Designing a minibinder against a Gp53 family protein

The target is a Gp53 family protein from Bifidobacterium, possibly a single domain of it: MRIELTVDVPPAHWVTENGPHGSHWALSRKRRALKELGYLRCLNGARGVHMAKAHVTAYVQYPSNNRADPTNAGPTAKPIIDGFTWAGLWLDDDSAHVLGPDFRREQGTTGVKGLHRIRFVVEDASAVAVGREA

The starting binder is: MVEMKVIPVPNDSLLIHVDEGNSPNLIALTKEDLDNPEAQEEIRKYFKSKKQFEEFMKLLREMFDNGTKDPVVFRVN

Folding the sequences together gives this model.
Amino acid sequence: MRIELTVDVPPAHWVTENGPHGSHWALSRKRRALKELGYLRCLNGARGVHMAKAHVTAYVQYPSNNRADPTNAGPTAKPIIDGFTWAGLWLDDDSAHVLGPDFRREQGTTGVKGLHRIRFVVEDASAVAVGREA
Amino acid sequence: MVEMKVIPVPNDSLLIHVDEGNSPNLIALTKEDLDNPEAQEEIRKYFKSKKQFEEFMKLLREMFDNGTKDPVVFRVN
Repeated sequence: MRIELTVDVPPAHWVTENGPHGSHWALSRKRRALKELGYLRCLNGARGVHMAKAHVTAYVQYPSNNRADPTNAGPTAKPIIDGFTWAGLWLDDDSAHVLGPDFRREQGTTGVKGLHRIRFVVEDASAVAVGREA
Repeated sequence: MVEMKVIPVPNDSLLIHVDEGNSPNLIALTKEDLDNPEAQEEIRKYFKSKKQFEEFMKLLREMFDNGTKDPVVFRVN
């Protein structure tokens, strides 16, 4: 089973390891908004879907043709994935349930100033990881 | 000009989607955040009128108090 959940990240909510985080108040509210966004997106795009174990690839689309490393999306993606957990896509987002996310760069720009887009490809990994023969 | 879509989210939270044309923003609020000056200022800056800001804050409080489940759209003049 394979699903895709695409999330538009507003300019003010793009958080990176190397960028400014703002005050602890502002960062906490940004993270909650991203989690709620992920929750709503998952319910809209994958209602009732549950994977006992999943592999996640995050394709990050930037607003410009810069050379940014897509792994800098980690701080933004983490709360969004917490939102998928909250929506019931898996039991928990620990290593027993979720592999990744693996970050890749999406080709092209989002076409909107400051707006990033993350396409989450979520693949069921429970059958592959078992290794049992029937 | 500026449009606020207020989306109820479980665990007594509201997610406000702010539309300023092609410059979107998100504001996540709990009921307790309505009394937080920093959260109030984050909302206040979108309003030219103190009266309209107070009307919007009243709407948010009513949505929490009534357990509103449907999104509400508020247009800022």

All structures here are computed, and every statement about binding is a prediction drawn from scoring a modeled interface, not a measurement.

What happens when the binder's third strand takes the edit alanine 28 to serine? The mutant is predicted to strengthen binding and becomes the running best. Ala28 simply rests against the target's Arg32 and Ala33. Ser28 keeps the Ala33 contact, hydrogen bonds to Arg32 and Glu36, and makes backbone hydrogen bonds to Arg29 and Arg32. A small hydroxyl group seems well suited to this charged stretch of helix.

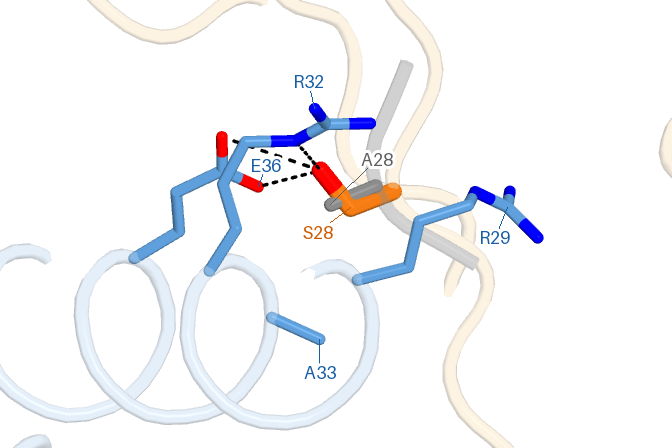
Alanine 28 to serine beside the target's Arg29, Arg32, Ala33 and Glu36, with the old side chain gray, the new one orange and target residues blue. Dashes in these pictures mark polar contacts in a single prediction; the text counts only contacts that most of the models share.

How does the neighboring edit, isoleucine 27 to tryptophan, fare? It is far inferior by the score and is dropped. Ile27 only grazes the target's Arg29, and Trp27 only grazes Ala33. The binder's Glu42 also loses its salt bridge to Arg29, so the bulky ring may disturb the surrounding fit.

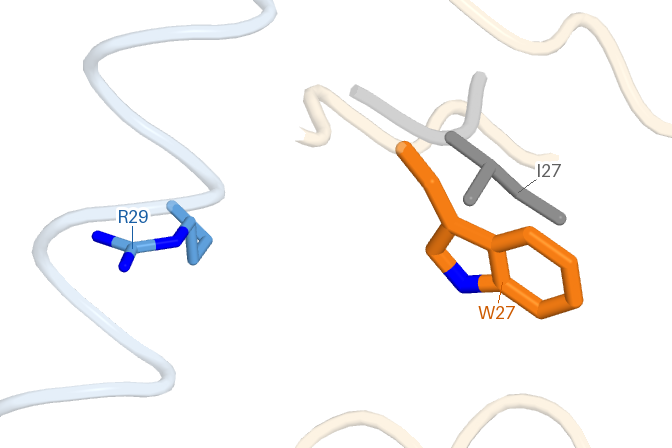
Isoleucine 27 to tryptophan, with the target's Arg29.

What about serine 28 to phenylalanine? This is predicted to diminish binding sharply, so serine stays. The ring touches the target's Arg29, Arg32, Ala33 and Glu36, but all of the serine's hydrogen bonds vanish, as does the one from the binder's Ser13 to Glu36. Nonpolar bulk appears to be a poor substitute for them.

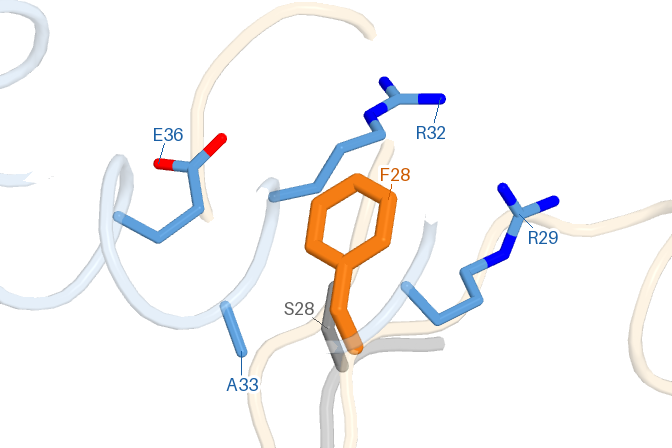
Serine 28 to phenylalanine, with the target's Arg29, Arg32, Ala33 and Glu36.

What follows from pairing asparagine 22 to aspartate with serine 28 to glutamate? The mutant is far inferior by the score, and neither edit is kept. Loop residue 22 skims the target's Val112 in both forms. Glu28 trades the serine's hydrogen bonds for a salt bridge to the target's Arg32, while the binder's Asp33 loses its own bridge to that arginine. Glu28 also lies near the target's Glu36, where like charges may repel, though its effect is not isolated.

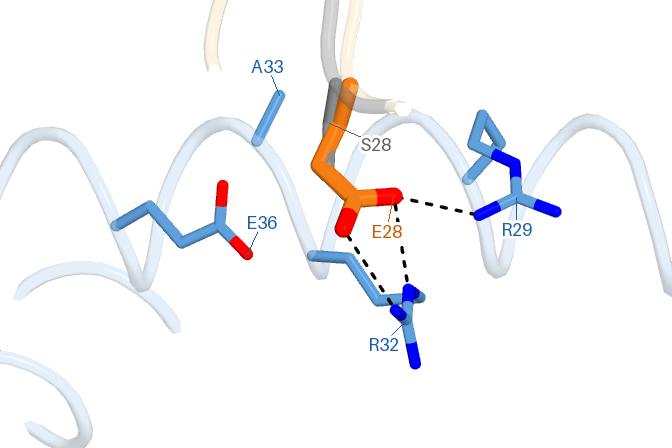
Serine 28 to glutamate, with the target's Arg29, Arg32, Ala33 and Glu36.

How do serine 28 to tyrosine and leucine 29 to glutamate do together? They are predicted to weaken binding greatly and are discarded. Beforehand, Ser28 holds its hydrogen bonds and Leu29 brushes the target's Arg29 and Arg32. The mutant cannot be placed reliably on the target, so there are no new contacts to interpret.

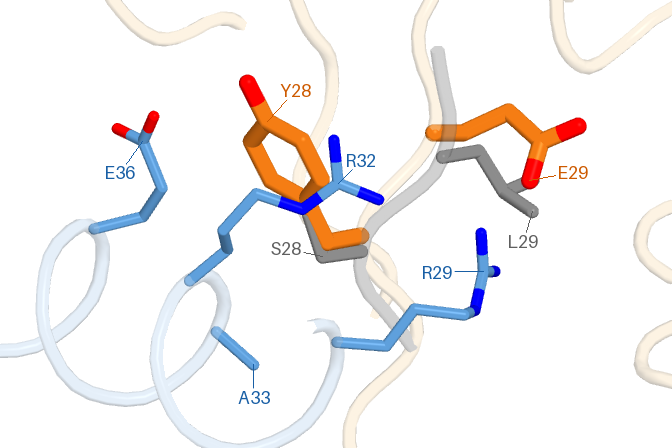
Serine 28 to tyrosine and leucine 29 to glutamate, with the target's Arg29, Arg32, Ala33 and Glu36.

What comes of leucine 26 to alanine with alanine 39 to isoleucine? Predicted binding weakens sharply, and the running best stands. Leu26, in the third strand, lies against the target's Pro10, His13 and Leu37; alanine retains only the Leu37 contact and a backbone hydrogen bond to His13. Ile39, in the second helix, makes fuller contact with the target's Arg29, but the binder's Asp33 loses its salt bridge there. Reduced hydrophobic packing is a plausible cause, although either edit could contribute.

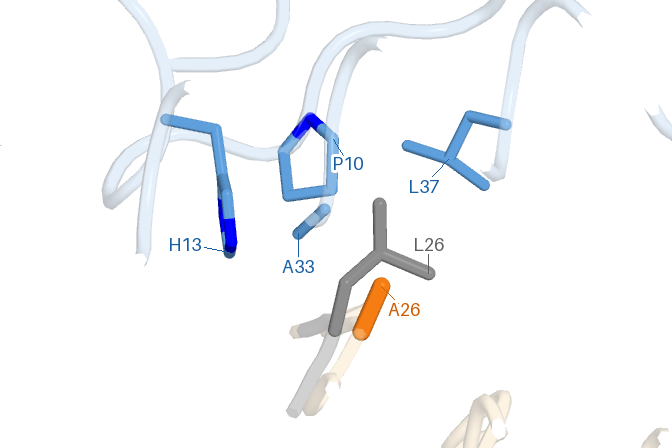
Leucine 26 to alanine, with the target's Pro10, His13, Ala33 and Leu37.

What does glutamate 38 to isoleucine do in the binder's second helix? It is about level by the score and is not adopted. Both side chains lean on the target's Trp25, suggesting that the charge matters little here.

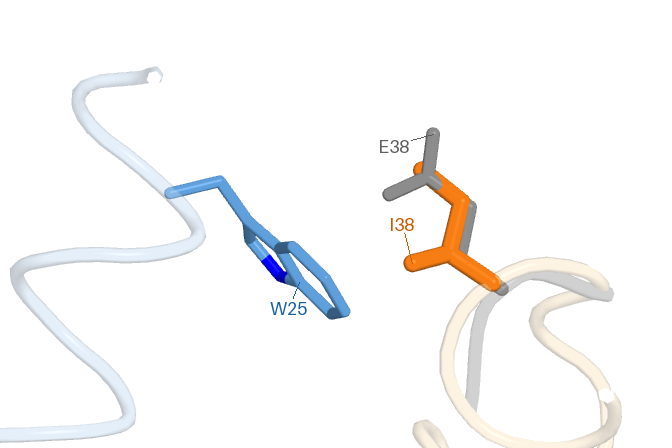
Glutamate 38 to isoleucine, with the target's Trp25.

How does valine 9 to methionine combine with serine 28 to leucine? The pair is far inferior by the score and is set aside. In the first strand, Met9 keeps valine's contacts with the target's Glu36, Tyr39 and Trp86 and adds Leu40. Leu28 replaces hydrogen bonding with packing, and the binder's Asp33 and Glu42 lose salt bridges to the target's Arg32 and Arg29, respectively. This resembles the phenylalanine result, but the two edits cannot be separated.

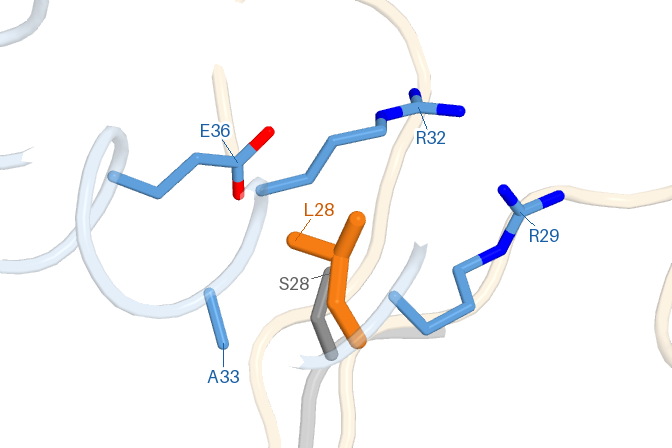
Serine 28 to leucine, with the target's Arg29, Arg32, Ala33 and Glu36.

And glutamate 38 to asparagine? Predicted binding is essentially unchanged, so glutamate remains. Asn38 gives up the contact with the target's Trp25, which suggests that this position contributes little.

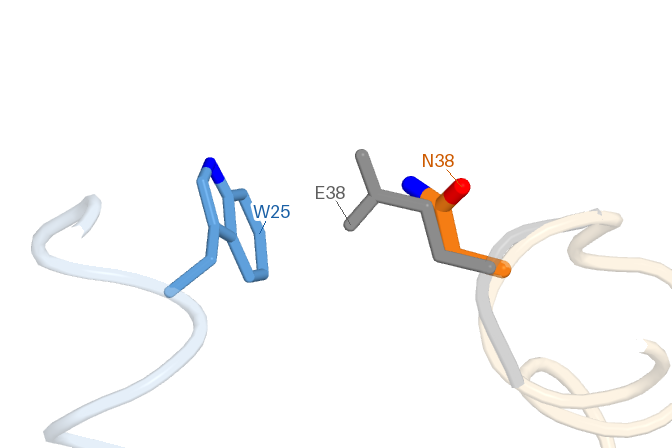
Glutamate 38 to asparagine, with the target's Trp25.

What is the effect of leucine 15 to valine in the second strand? The edit is predicted to diminish binding greatly and is rejected. Leucine reaches the target's Ala33 and Glu36, whereas valine reaches only Glu36, and the binder's Ser13 loses its hydrogen bond to that glutamate. The shorter side chain probably leaves the space against the helix underfilled.

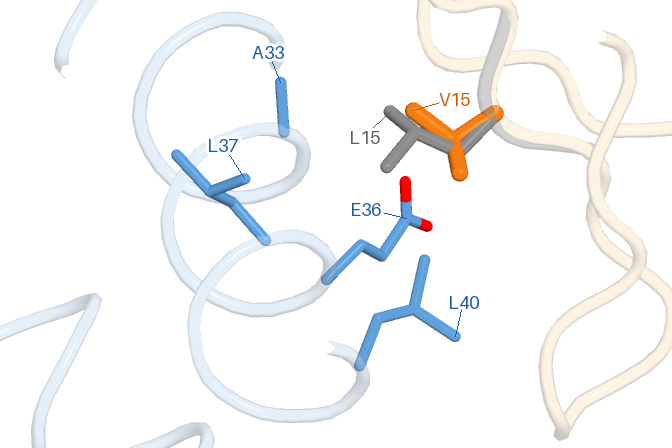
Leucine 15 to valine, with the target's Ala33, Glu36, Leu37 and Leu40.

Where does asparagine 25 to aspartate leave the binder? It is roughly even with the running best by the score and is not retained. Either residue makes only glancing contact with the target's Pro10, Ala12 and His13, so the added charge has no evident partner.

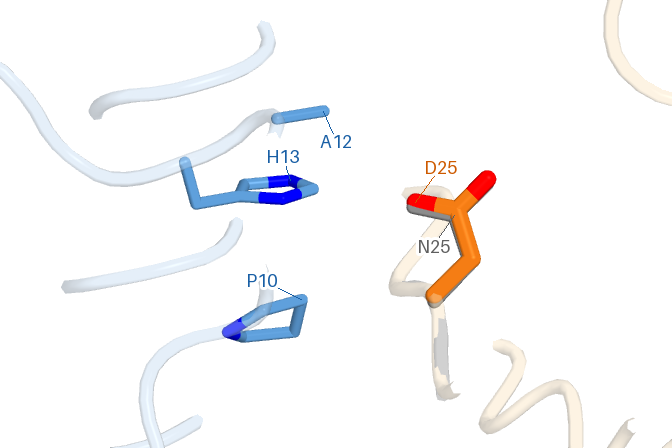
Asparagine 25 to aspartate, with the target's Pro10, Ala12 and His13.

What happens with proline 10 to lysine plus histidine 17 to glutamate? The mutant is predicted to boost binding, and both edits enter the running best. In its loop, Lys10 preserves proline's contacts with the target's Tyr39 and Trp86 and adds a hydrogen bond to the Trp86 backbone. In the second strand, His17 has no lasting partner, but Glu17 forms a salt bridge with the target's Arg41. The binder's Leu15 also gains contact with the target's Leu37. Either new polar link could explain the gain.

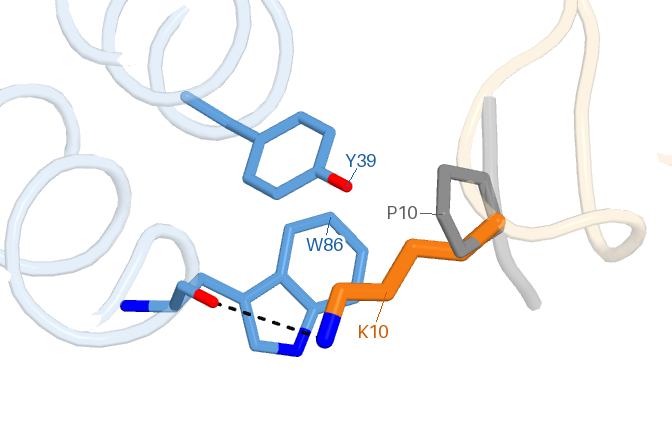
Proline 10 to lysine, with the target's Tyr39 and Trp86.

How does the binder respond to glutamate 17 to proline with glutamate 42 to serine? The mutant is far inferior by the score, so both glutamates stay. Pro17 loses the salt bridge to the target's Arg41, and Ser42 exchanges the bridge to Arg29 for a faint touch on Trp25. Proline also lacks the backbone NH used in strand pairing, so lost charges, a distorted strand or both may be responsible.

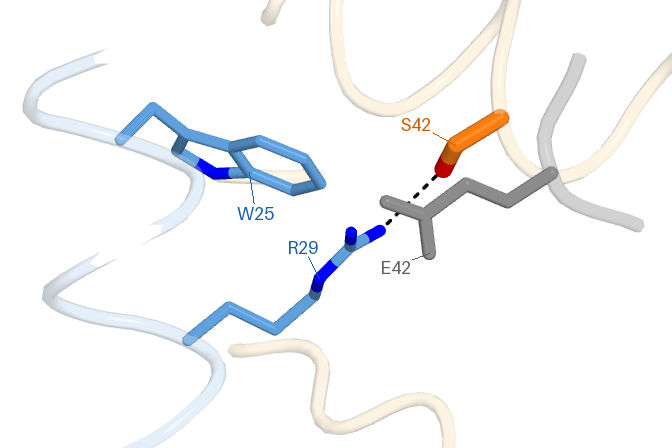
Glutamate 42 to serine, with the target's Trp25 and Arg29.

What about glutamate 41 to alanine in the second helix? Predicted binding hardly moves, and the edit is left behind. Neither residue engages the target consistently, which probably explains the indifference.

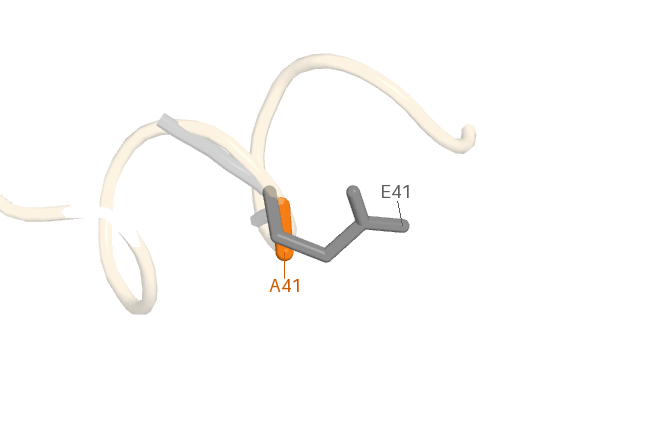
Glutamate 41 to alanine, with no target residue near enough to draw.

How does leucine 14 to tyrosine compare? It is on a par with the running best by the score and is not taken up. Both residues, in the second strand, scarcely reach the target's Glu36, so the ring adds no real contact of its own.

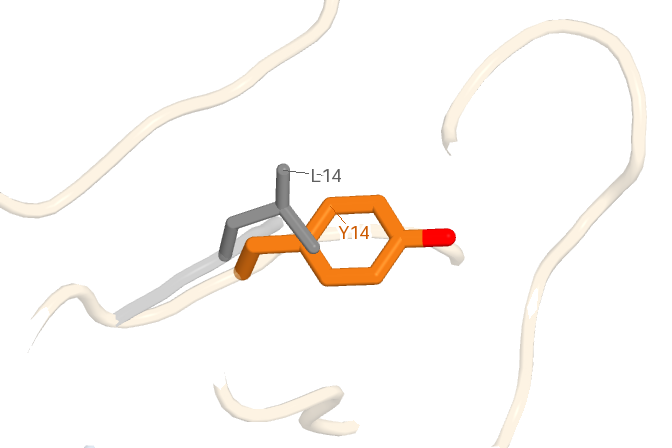
Leucine 14 to tyrosine, with no target residue near enough to draw.

What does the reversal, serine 28 to alanine, do? It is predicted to weaken binding, and serine is retained. Ala28 still sits against the target's Arg32 and Ala33 with a backbone hydrogen bond to Arg32, but the other hydrogen bonds disappear. The drop is milder than with phenylalanine, suggesting that both small size and the hydroxyl count.

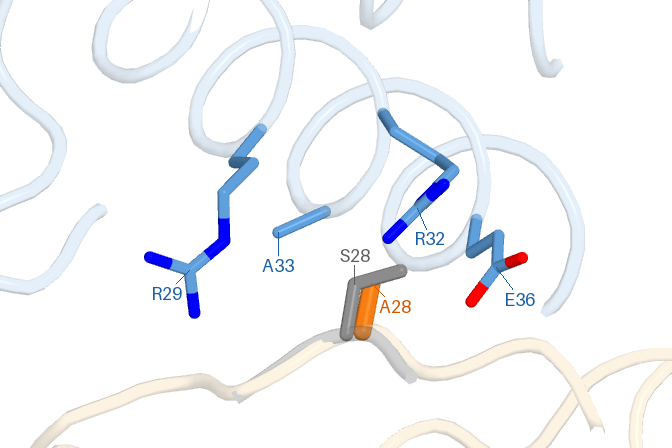
Serine 28 to alanine, with the target's Arg29, Arg32, Ala33 and Glu36.

What results from serine 13 to arginine with leucine 26 to histidine? The pair is predicted to diminish binding steeply and is dropped. In the second strand, Arg13 turns serine's hydrogen bond to the target's Glu36 into a salt bridge and touches Trp86, but it approaches the like-charged Arg32. His26 keeps the contacts with the target's His13 and Leu37 but loses Pro10, and the binder's Glu17 loses its bridge to Arg41. Repulsion and poorer hydrophobic packing are both possible causes.

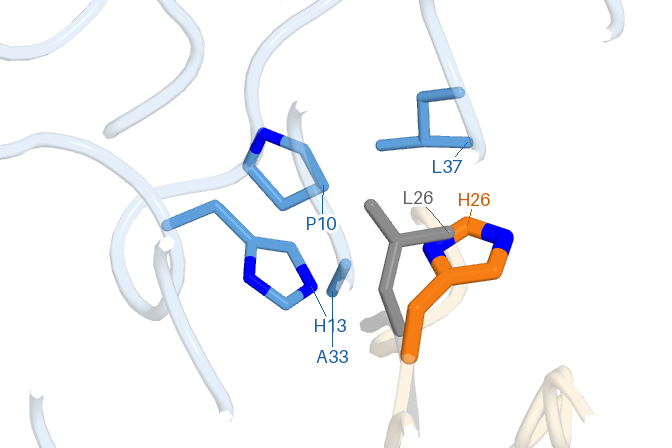
Leucine 26 to histidine, with the target's Pro10, His13, Ala33 and Leu37.

What does proline 24 to serine do in the third strand? The mutant is superior by the score and becomes the running best. Pro24 only skirts the target's Pro10, Pro11 and Leu115, while Ser24 settles against Pro10. The binder's Leu26 and Ser28 gain packing with the target's Ala33 and Arg32, respectively. Removing the rigid proline may let the strand seat more closely.

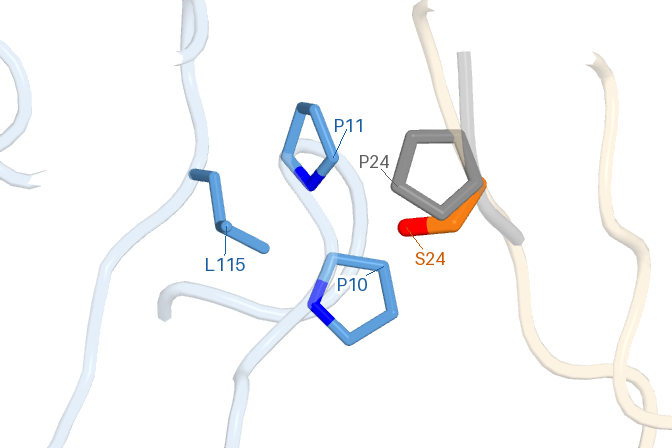
Proline 24 to serine, with the target's Pro10, Pro11 and Leu115.

The overall best design carries Lys10, Glu17, Ser24 and Ser28. It is far superior to the starting binder by the score, and its interface is modeled with confidence, although the Lys10 hydrogen bond does not persist in it.

Its sequence is: MVEMKVIPVKNDSLLIEVDEGNSSNLISLTKEDLDNPEAQEEIRKYFKSKKQFEEFMKLLREMFDNGTKDPVVFRVN

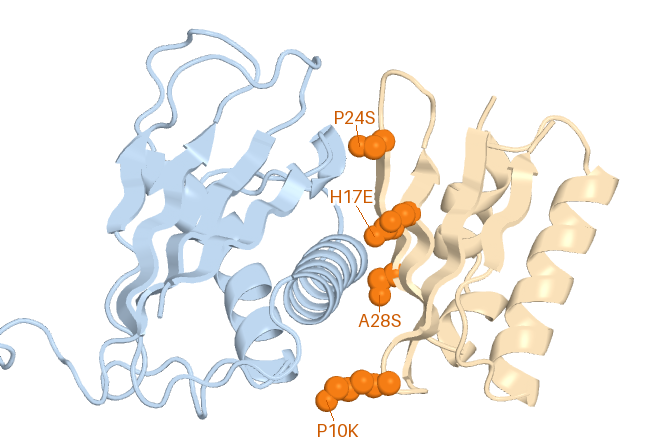
The final complex, with the target pale blue, the binder pale orange and side chains that differ from the start as orange spheres.

For this target, the predictions favor a small hydrogen-bonding serine at binder position 28, facing the target's Arg29, Arg32 and Glu36. They favor leucine at 15 and, less certainly, at 26, covering the target's Ala33 and Leu37, with serine rather than proline at 24. The binder's Ile7, Val9 and Lys10 cover the patch formed by the target's Tyr39, Leu40 and Trp86, while Ser13 hydrogen bonds to Glu36. Acidic residues at binder positions 17, 33 and 42 complement the target's Arg41, Arg32 and Arg29, though none is tested alone. Binder positions 14, 25, 38 and 41 tolerate the changes tried. The predictions argue against bulk at 27 or 28, a shorter side chain at 15 and, more tentatively, charges that pair with one of the target's Arg32 and Glu36 while crowding the other.